# Fitting a minibinder to a polysaccharide export protein

The surface in question combines an exposed β-strand, a short helix and the loops around them. It belongs to a polysaccharide export outer membrane protein from Verrucomicrobiota, and a 64-residue minibinder with one strand and three helices covers it.

Target, possibly a single domain: MSLGTTEAPANYVPHKKEEVYRIRIGDVVQVDVFQEPAMTTRQRVQGDGTVAVALLGRVDVVGLTTAGASEKIAALLDAKQIVKPQVNVTVLAYAPQRFTVMGQIKTAGMYVIPPEENISLPEAIAMAGGPTIIGNLKKVFISRKHGNEVTRMRMNALAPSAQFFLIQEGDVIFISETVF

Starting binder: HIFDVDLDELFSKVLNDPNPVLTEGEYVAIEMLVEQQKNIKSKDPEDIKLFKKMKEIMEKYNQQ

Predicted starting complex, target first:
Amino acid sequence: MSLGTTEAPANYVPHKKEEVYRIRIGDVVQVDVFQEPAMTTRQRVQGDGTVAVALLGRVDVVGLTTAGASEKIAALLDAKQIVKPQVNVTVLAYAPQRFTVMGQIKTAGMYVIPPEENISLPEAIAMAGGPTIIGNLKKVFISRKHGNEVTRMRMNALAPSAQFFLIQEGDVIFISETVF
Amino acid sequence: HIFDVDLDELFSKVLNDPNPVLTEGEYVAIEMLVEQQKNIKSKDPEDIKLFKKMKEIMEKYNQQ
């Protein structure tokens, strides 16, 4: 399988390892079109992953960076004979993402993952006030859904490697009790 | 369909066995961990080694 040259020069080698934000369902985005203020919109990304753009109808933006969404909308407007459209897509508000902590934890409940942040397992436990007196941080379970599958993961939250376990929307964290 | 994965055991297998025999659930867990991580924050050599080995396992798996 050969890589096409229309996306990058033939000698291009990707060196980017930095994570870039990608638009999610429920984000509130603003679409600005330079010198076309009537086309400026603020919208929540719908459940089907689209936003409505004048002249284009619904445009799928989920999974794109803001730059990618800007480029996509500009290309679509250019096809509608808008000469050299300049489009800027901005995320005004991020969709809230939540996880649950339960078991031998001081403050059981649902917690919000702060926007633009990654929360590790130890940080999630700290947000919930830390373990109870009988809480066993060496035996923590995280349940995660992936389609029709559930993966239940057991981890020692005190191990240095626990910081690599990032919490996602819908995760359920269970703190075991100490067994004597 | 439920996978049960002991991450402590998985990490030990990955660090200590050059050709670990892994369950389907263990592959799913490694995939999840590798996909979440773009940059490793830990300076601990064992953590860096663990992440590198997990990435290698996923690259080999994806060649199938």
């Amino acid at each position: 399988m050969s890589l096409g040259t229309t996306e990058a020069p033939a000698n291009y080698v990707p060196h980017k390892k930095e994570e870039v934000y990608r638009i999610r369902i429920g984000d509130v985005v603003q679409v600005d079109v330079f010198q076309e203020p009537a086309m400026t919109t603020r919208q929540r990304v719908q459940g089907d992953g689209t936003v409505a753009v004048a002249l284009l109808g619904r445009v799928d933006v989920v999974g794109l960076t803001t730059a990618g969404a800007s480029e996509k909308i500009a290309a679509l407007l250019d096809a509608k004979q808008i000469v050299k459209p300049q489009v800027n897509v901005t995320v005004l508000a991020y969709a809230p993402q939540r996880f649950t902590v339960m078991g031998q934890i001081k403050t059981a409940g649902m917690y919000v993952i702060p926007p633009e942040e990654n929360i590790s397992l130890p940080e999630a436990i700290a947000m919930a006030g830390g373990p109870t007196i009988i809480g066993n941080l060496k035996k923590v379970f995280i349940s995660r859904k992936h389609g029709n599958e559930v993966t239940r993961m057991r981890m020692n939250a005190l191990a240095p490697s626990a910081q690599f376990f990032l919490i996602q929307e819908g995760d359920v964290i269970f703190i075991s009790e100490t067994v004597f | 369909h439920i996978f049960d994965v002991d991450l402590d055991e998985l990490f030990s297998k990955v660090l200590n066995d050059p050709n670990p025999v892994l369950t389907e659930g263990e592959y799913v867990a490694i995939e999840m961990l590798v996909e979440q991580q773009k940059n490793i924050k830990s300076k601990d050599p064992e953590d860096i080694k663990l992440f590198k080995k997990m990435k290698e396992i996923m690259e080999k798996y994806n060649q199938q």

All structures and outcomes here are computed, not measured. Each mutant is built on and compared with the template, the best design so far.

## Val28→Ile and Leu33→Ala

Q: Would Val28→Ile and Leu33→Ala make the binder better?

A: Probably not; predicted binding is worse. Both sit in the binder's second helix. Ile28 reaches target Tyr12, but Ala33 gives up leucine's packing against target Phe165 and only grazes Phe164. Alanine may be too small for this aromatic patch.

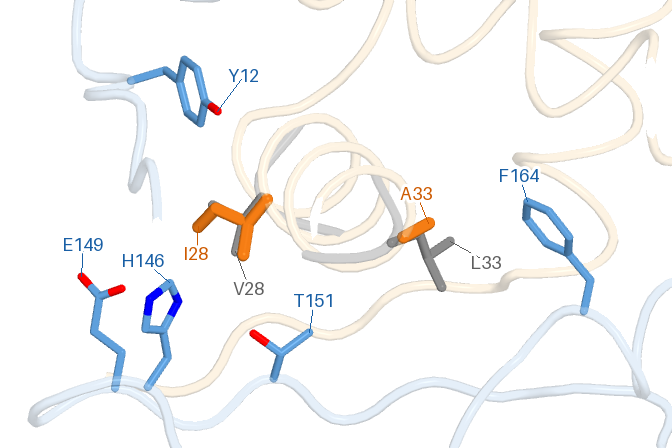
Val28→Ile and Leu33→Ala near target Tyr12, Thr151 and Phe164, with old side chains gray, new ones orange and target residues blue. In every panel, a dashed line is a polar contact in that particular model; the discussion ignores those that don't recur across predictions.

## Leu7→Ile, Asp8→Glu and Leu33→Glu

Q: Do Leu7→Ile, Asp8→Glu and Leu33→Glu leave binding unchanged?

A: No, predicted binding drops sharply, and no reliable pose emerges. In the template's first helix, Leu7 nestles against target Met153, Met155 and Phe165, while Asp8 forms a salt bridge with target Arg154. Glu33 would bring a charge beside that hydrophobic cluster, one plausible cause.

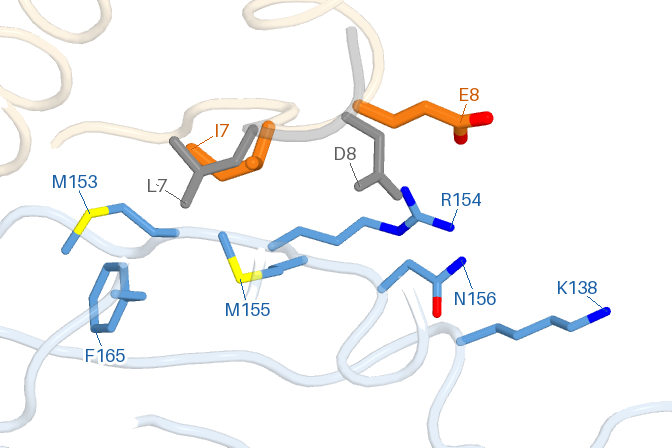
Leu7→Ile and Asp8→Glu, laid onto the template's pose by target Met153, Arg154, Met155 and Phe165.

## Ala29→Phe and Gln37→Glu

Q: What do Ala29→Phe and Gln37→Glu do to the strength of the complex?

A: They are predicted to weaken it greatly, leaving the binder's placement uncertain. Ala29 only brushes target Met153, and a phenyl ring may not fit there. Gln37 hydrogen-bonds to the backbone of target Phe164; glutamate lacks its side-chain hydrogen-bond donor.

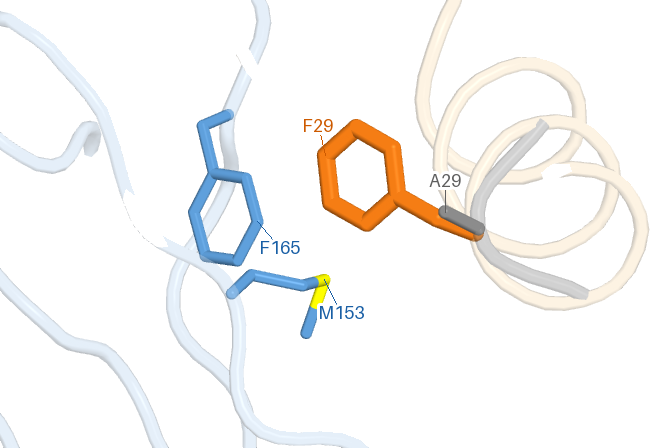
Ala29→Phe, laid onto the template's pose beside target Met153 and Phe165.

## Asp44→Gln and Asp47→His

Q: Do Asp44→Gln and Asp47→His strengthen or weaken the complex?

A: They strengthen it greatly, by prediction, and this mutant becomes the template. In the third helix, Asp47 rested on target Phe164; His47 covers Gln163 too. Loop residue 44 stays peripheral. The binder also shifts, settling its Met32 against target Thr151 and its Ile40 against target Leu166, and separating its Glu24 from the like-charged target Glu149. The gain may come from this overall reseating.

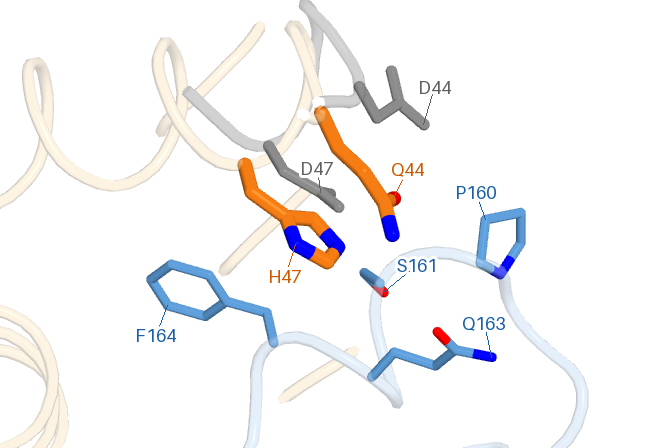
Asp47→His and Asp44→Gln by target Pro160, Gln163 and Phe164, with the old binder laid onto the new pose.

## Asp4→Met, Val5→Gly and Leu7→Arg

Q: Would Asp4→Met, Val5→Gly and Leu7→Arg make the binder better?

A: Probably not; predicted binding is far worse, with no dependable pose. Asp4 makes little contact, but Val5 pairs its backbone with target Arg152 and Arg154. Flexible glycine could loosen that strand, and Arg7 would push a charge into the target's methionine-rich patch.

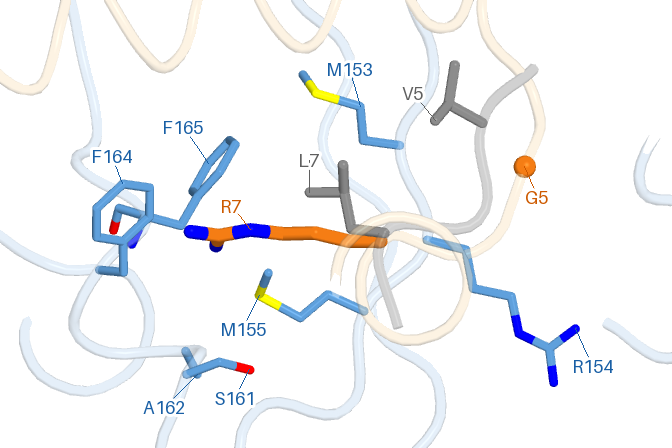
Leu7→Arg and Val5→Gly, laid onto the template's pose against target Met153, Arg154, Met155 and Phe165.

## Asp4→Glu, Glu35→Gln and Met54→Arg

Q: Do Asp4→Glu, Glu35→Gln and Met54→Arg leave binding unchanged?

A: No, predicted binding falls steeply, and the complex cannot be modelled with confidence. Glu4 keeps its charge, and Gln35 should ease repulsion from target Glu19. Suspicion therefore falls on Arg54, which replaces a greasy methionine lying against target Phe164.

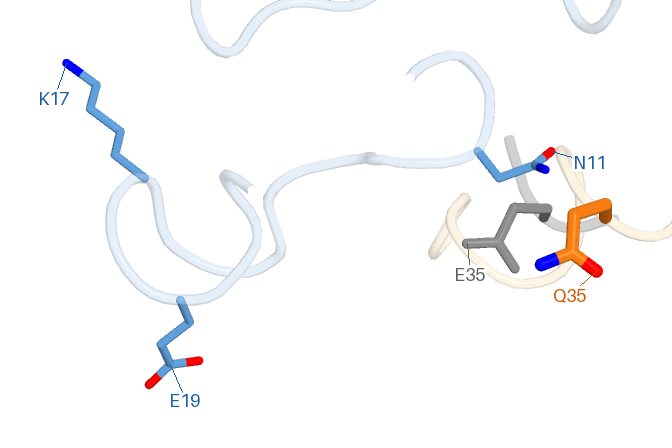
Glu35→Gln near target Asn11, Lys17 and Glu19.

## Val5→Asp and Tyr27→Trp

Q: What do Val5→Asp and Tyr27→Trp do to the strength of the complex?

A: The prediction is a much weaker complex with no trustworthy pose. Tyr27 has no consistent target contact. Aspartate suits β-strands far less than valine does, so Asp5 may disrupt pairing with the target's strand.

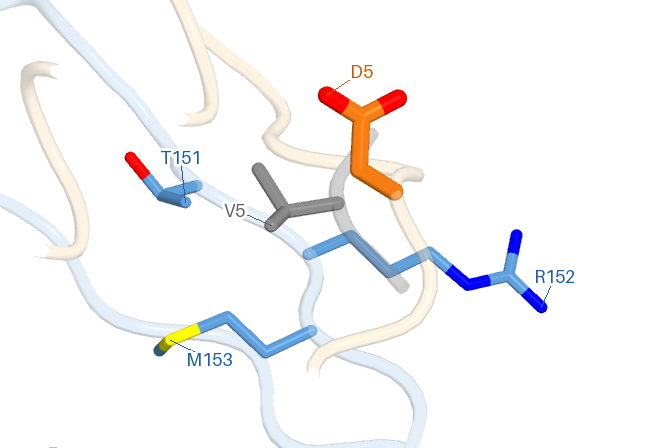
Val5→Asp, laid onto the template's pose alongside target Thr151, Arg152 and Met153.

## Asp6→Glu, Glu26→Asp, His47→Tyr and Tyr61→Leu

Q: Do Asp6→Glu, Glu26→Asp, His47→Tyr and Tyr61→Leu strengthen or weaken the complex?

A: They weaken the modelled complex. Glu6 forms a salt bridge with target Arg154, Leu61 meets target Tyr12 and Pro14, and residue 26 stays off the interface. Tyr47 keeps target Phe164 but loses Gln163. These contacts don't clearly explain the decline.

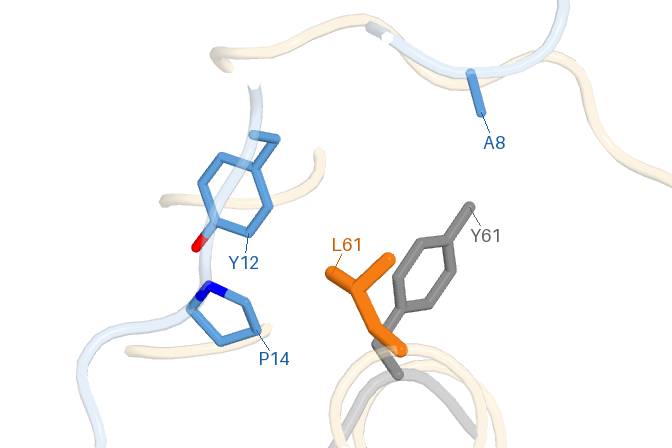
Tyr61→Leu near target Ala8, Tyr12 and Pro14.

## Val5→Ala and Glu31→Asp

Q: Would Val5→Ala and Glu31→Asp make the binder better?

A: Probably not; predicted binding is worse. Ala5 keeps valine's backbone hydrogen bonds, and Asp31 gains one to the backbone of target His15. The cost may instead lie in alanine's weaker preference for strands.

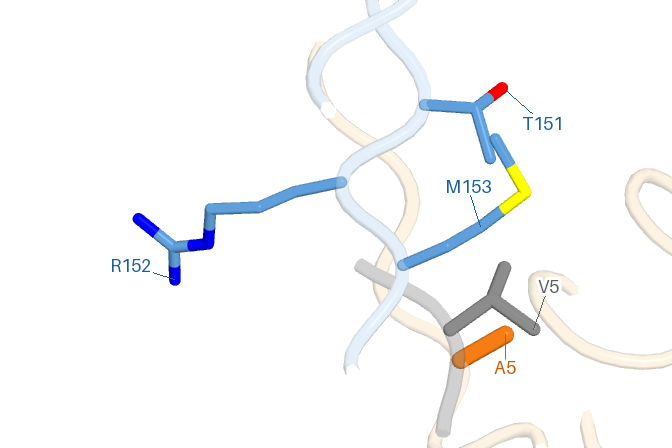
Val5→Ala alongside target Thr151, Arg152 and Met153.

## Asp4→Tyr, Met32→Gln and Ile40→Val

Q: Do Asp4→Tyr, Met32→Gln and Ile40→Val leave binding unchanged?

A: No, predicted binding goes up, and all three swaps enter the template. Tyr4 lies against target Arg152, which aspartate hardly reached; aromatic rings pair well with arginine. That may offset looser contact elsewhere as the pose shifts: Gln32 gives up methionine's packing on target Arg144, Thr151 and Met153, and Val40 only skims target Leu166.

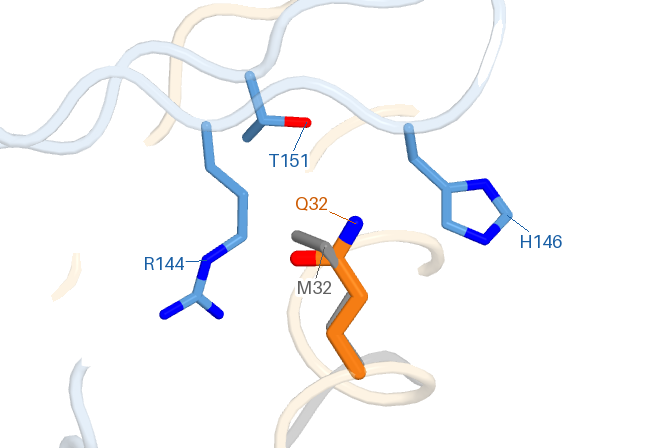
Met32→Gln by target Arg144, His146 and Thr151, with the old binder laid onto the new pose.

## Gln36→Lys and Gln37→Asn

Q: What do Gln36→Lys and Gln37→Asn do to the strength of the complex?

A: They are predicted to weaken it. Lys36 loses glutamine's hydrogen bond to the backbone of target Leu166, though it lies along Leu166 and Gln168. Asn37 keeps the bond to target Phe164, but its shorter reach may contribute to the binder's shift in position.

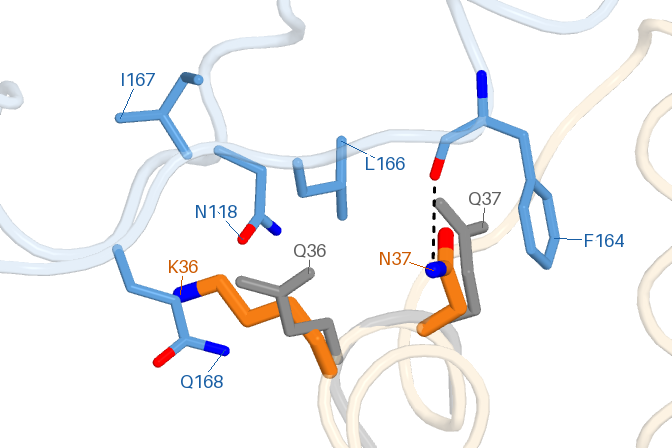
Gln36→Lys and Gln37→Asn by target Phe164, Leu166 and Gln168, with the old binder laid onto the new pose.

## Ile2→Val and Gln36→Lys

Q: Do Ile2→Val and Gln36→Lys strengthen or weaken the complex?

A: Neither; predicted binding is about the same, so the template stays. Val2 rests on target Arg152, and Lys36 again trades a hydrogen bond for contact with target Gln168. This points to Asn37 as the previous mutant's liability, without isolating it.

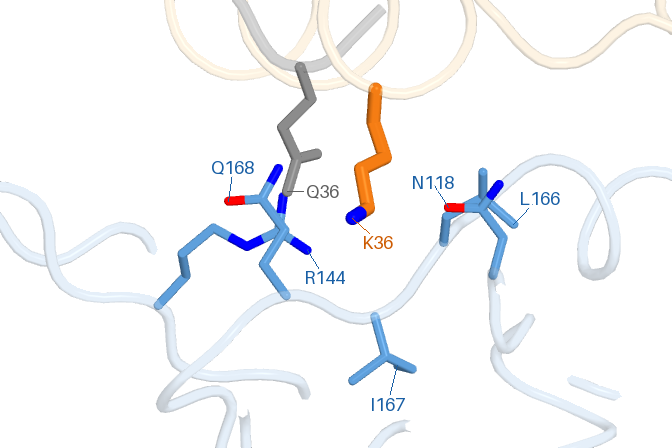
Gln36→Lys near target Leu166, Ile167 and Gln168.

## His47→Asp and Lys52→Tyr

Q: Would His47→Asp and Lys52→Tyr make the binder better?

A: Probably not; predicted binding looks unchanged, and neither swap is kept. Asp47 still touches target Phe164 and hydrogen-bonds to Gln163, while residue 52 makes no lasting contact. Histidine thus seems dispensable here, despite arriving with a large predicted gain.

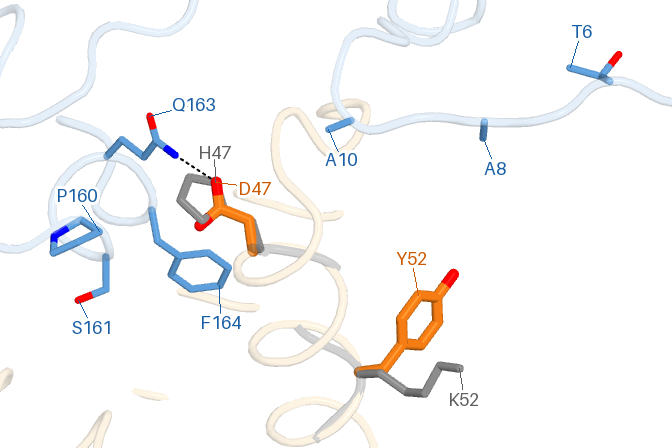
His47→Asp and Lys52→Tyr, shown with target Pro160, Gln163 and Phe164.

## Leu7→Ile and Ile48→Lys

Q: Do Leu7→Ile and Ile48→Lys leave binding unchanged?

A: No, predicted binding goes down. Ile7 keeps leucine's partners, and residue 48 stays clear of the target. But the pose moves, and binder Leu33 and Gln37 lose their packing on target Phe164. Isoleucine's branching may seat the binder differently, or Lys48 may unsettle its third helix.

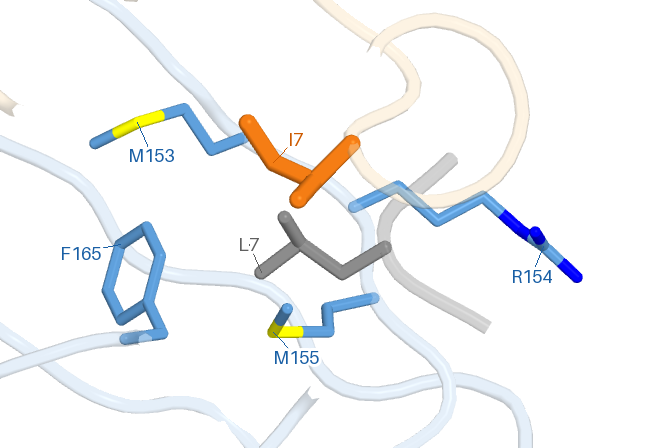
Leu7→Ile against target Met153, Arg154, Met155 and Phe165.

## Ala29→Val, Leu33→Thr, Gln36→Lys and Ser42→Leu

Q: What do Ala29→Val, Leu33→Thr, Gln36→Lys and Ser42→Leu do to the strength of the complex?

A: They strengthen the modelled complex, and all are kept. Val29 reaches target Met153, and Leu42, in a loop, joins the residues around target Phe164. Thr33 holds Phe164 but releases Phe165, which binder Phe11 picks up as the pose shifts. Lys36 again lies along target Leu166 and Gln168. The added hydrophobic packing is a likely contributor, though no swap can claim the credit alone.

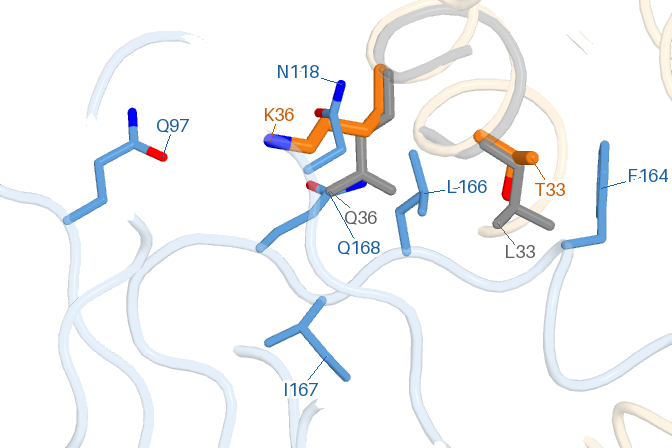
Gln36→Lys and Leu33→Thr by target Phe164, Leu166 and Gln168, with the old binder laid onto the new pose.

## What this target wants

That last mutant is the best overall, with a confidently modelled interface and far better predicted binding than the start.

Final binder: HIFYVDLDELFSKVLNDPNPVLTEGEYVVIEQTVEKQKNVKLKQPEHIKLFKKMKEIMEKYNQQ

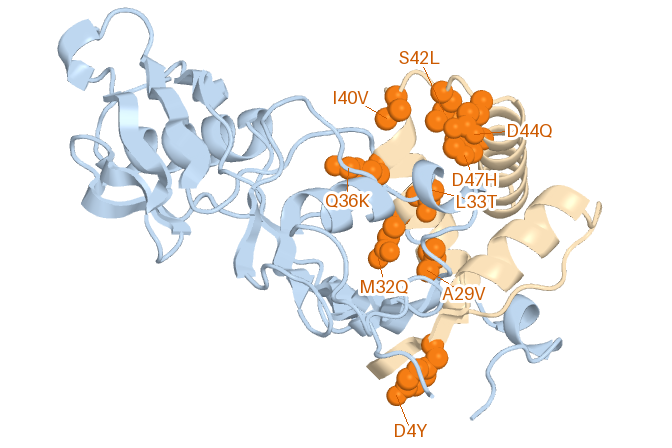
The final complex, with the target pale blue, the binder pale orange and side chains that differ from the start as orange spheres.

The predictions favor a binder strand paired with target Val150, Arg152 and Arg154. The best design has strand-friendly valine at position 5, tyrosine at 4 against target Arg152, and aspartate at 6 opposite target Arg154.

They also favor hydrophobic cover for target Met153, Met155 and Phe165, supplied by binder Leu7, Phe11 and Val29. Target Phe164 is the other hub, surrounded by binder Phe11, Thr33, Leu42, His47, Leu50, Phe51 and Met54, with Gln37 hydrogen-bonding to its backbone. Positions 36 and 47, at the rim, tolerate more than one polar side chain.

The things to avoid, each seen only alongside other swaps, are charges at binder positions 7, 33 and 54, isoleucine at 7, a bulky ring at 29, and replacements for Val5 or Gln37.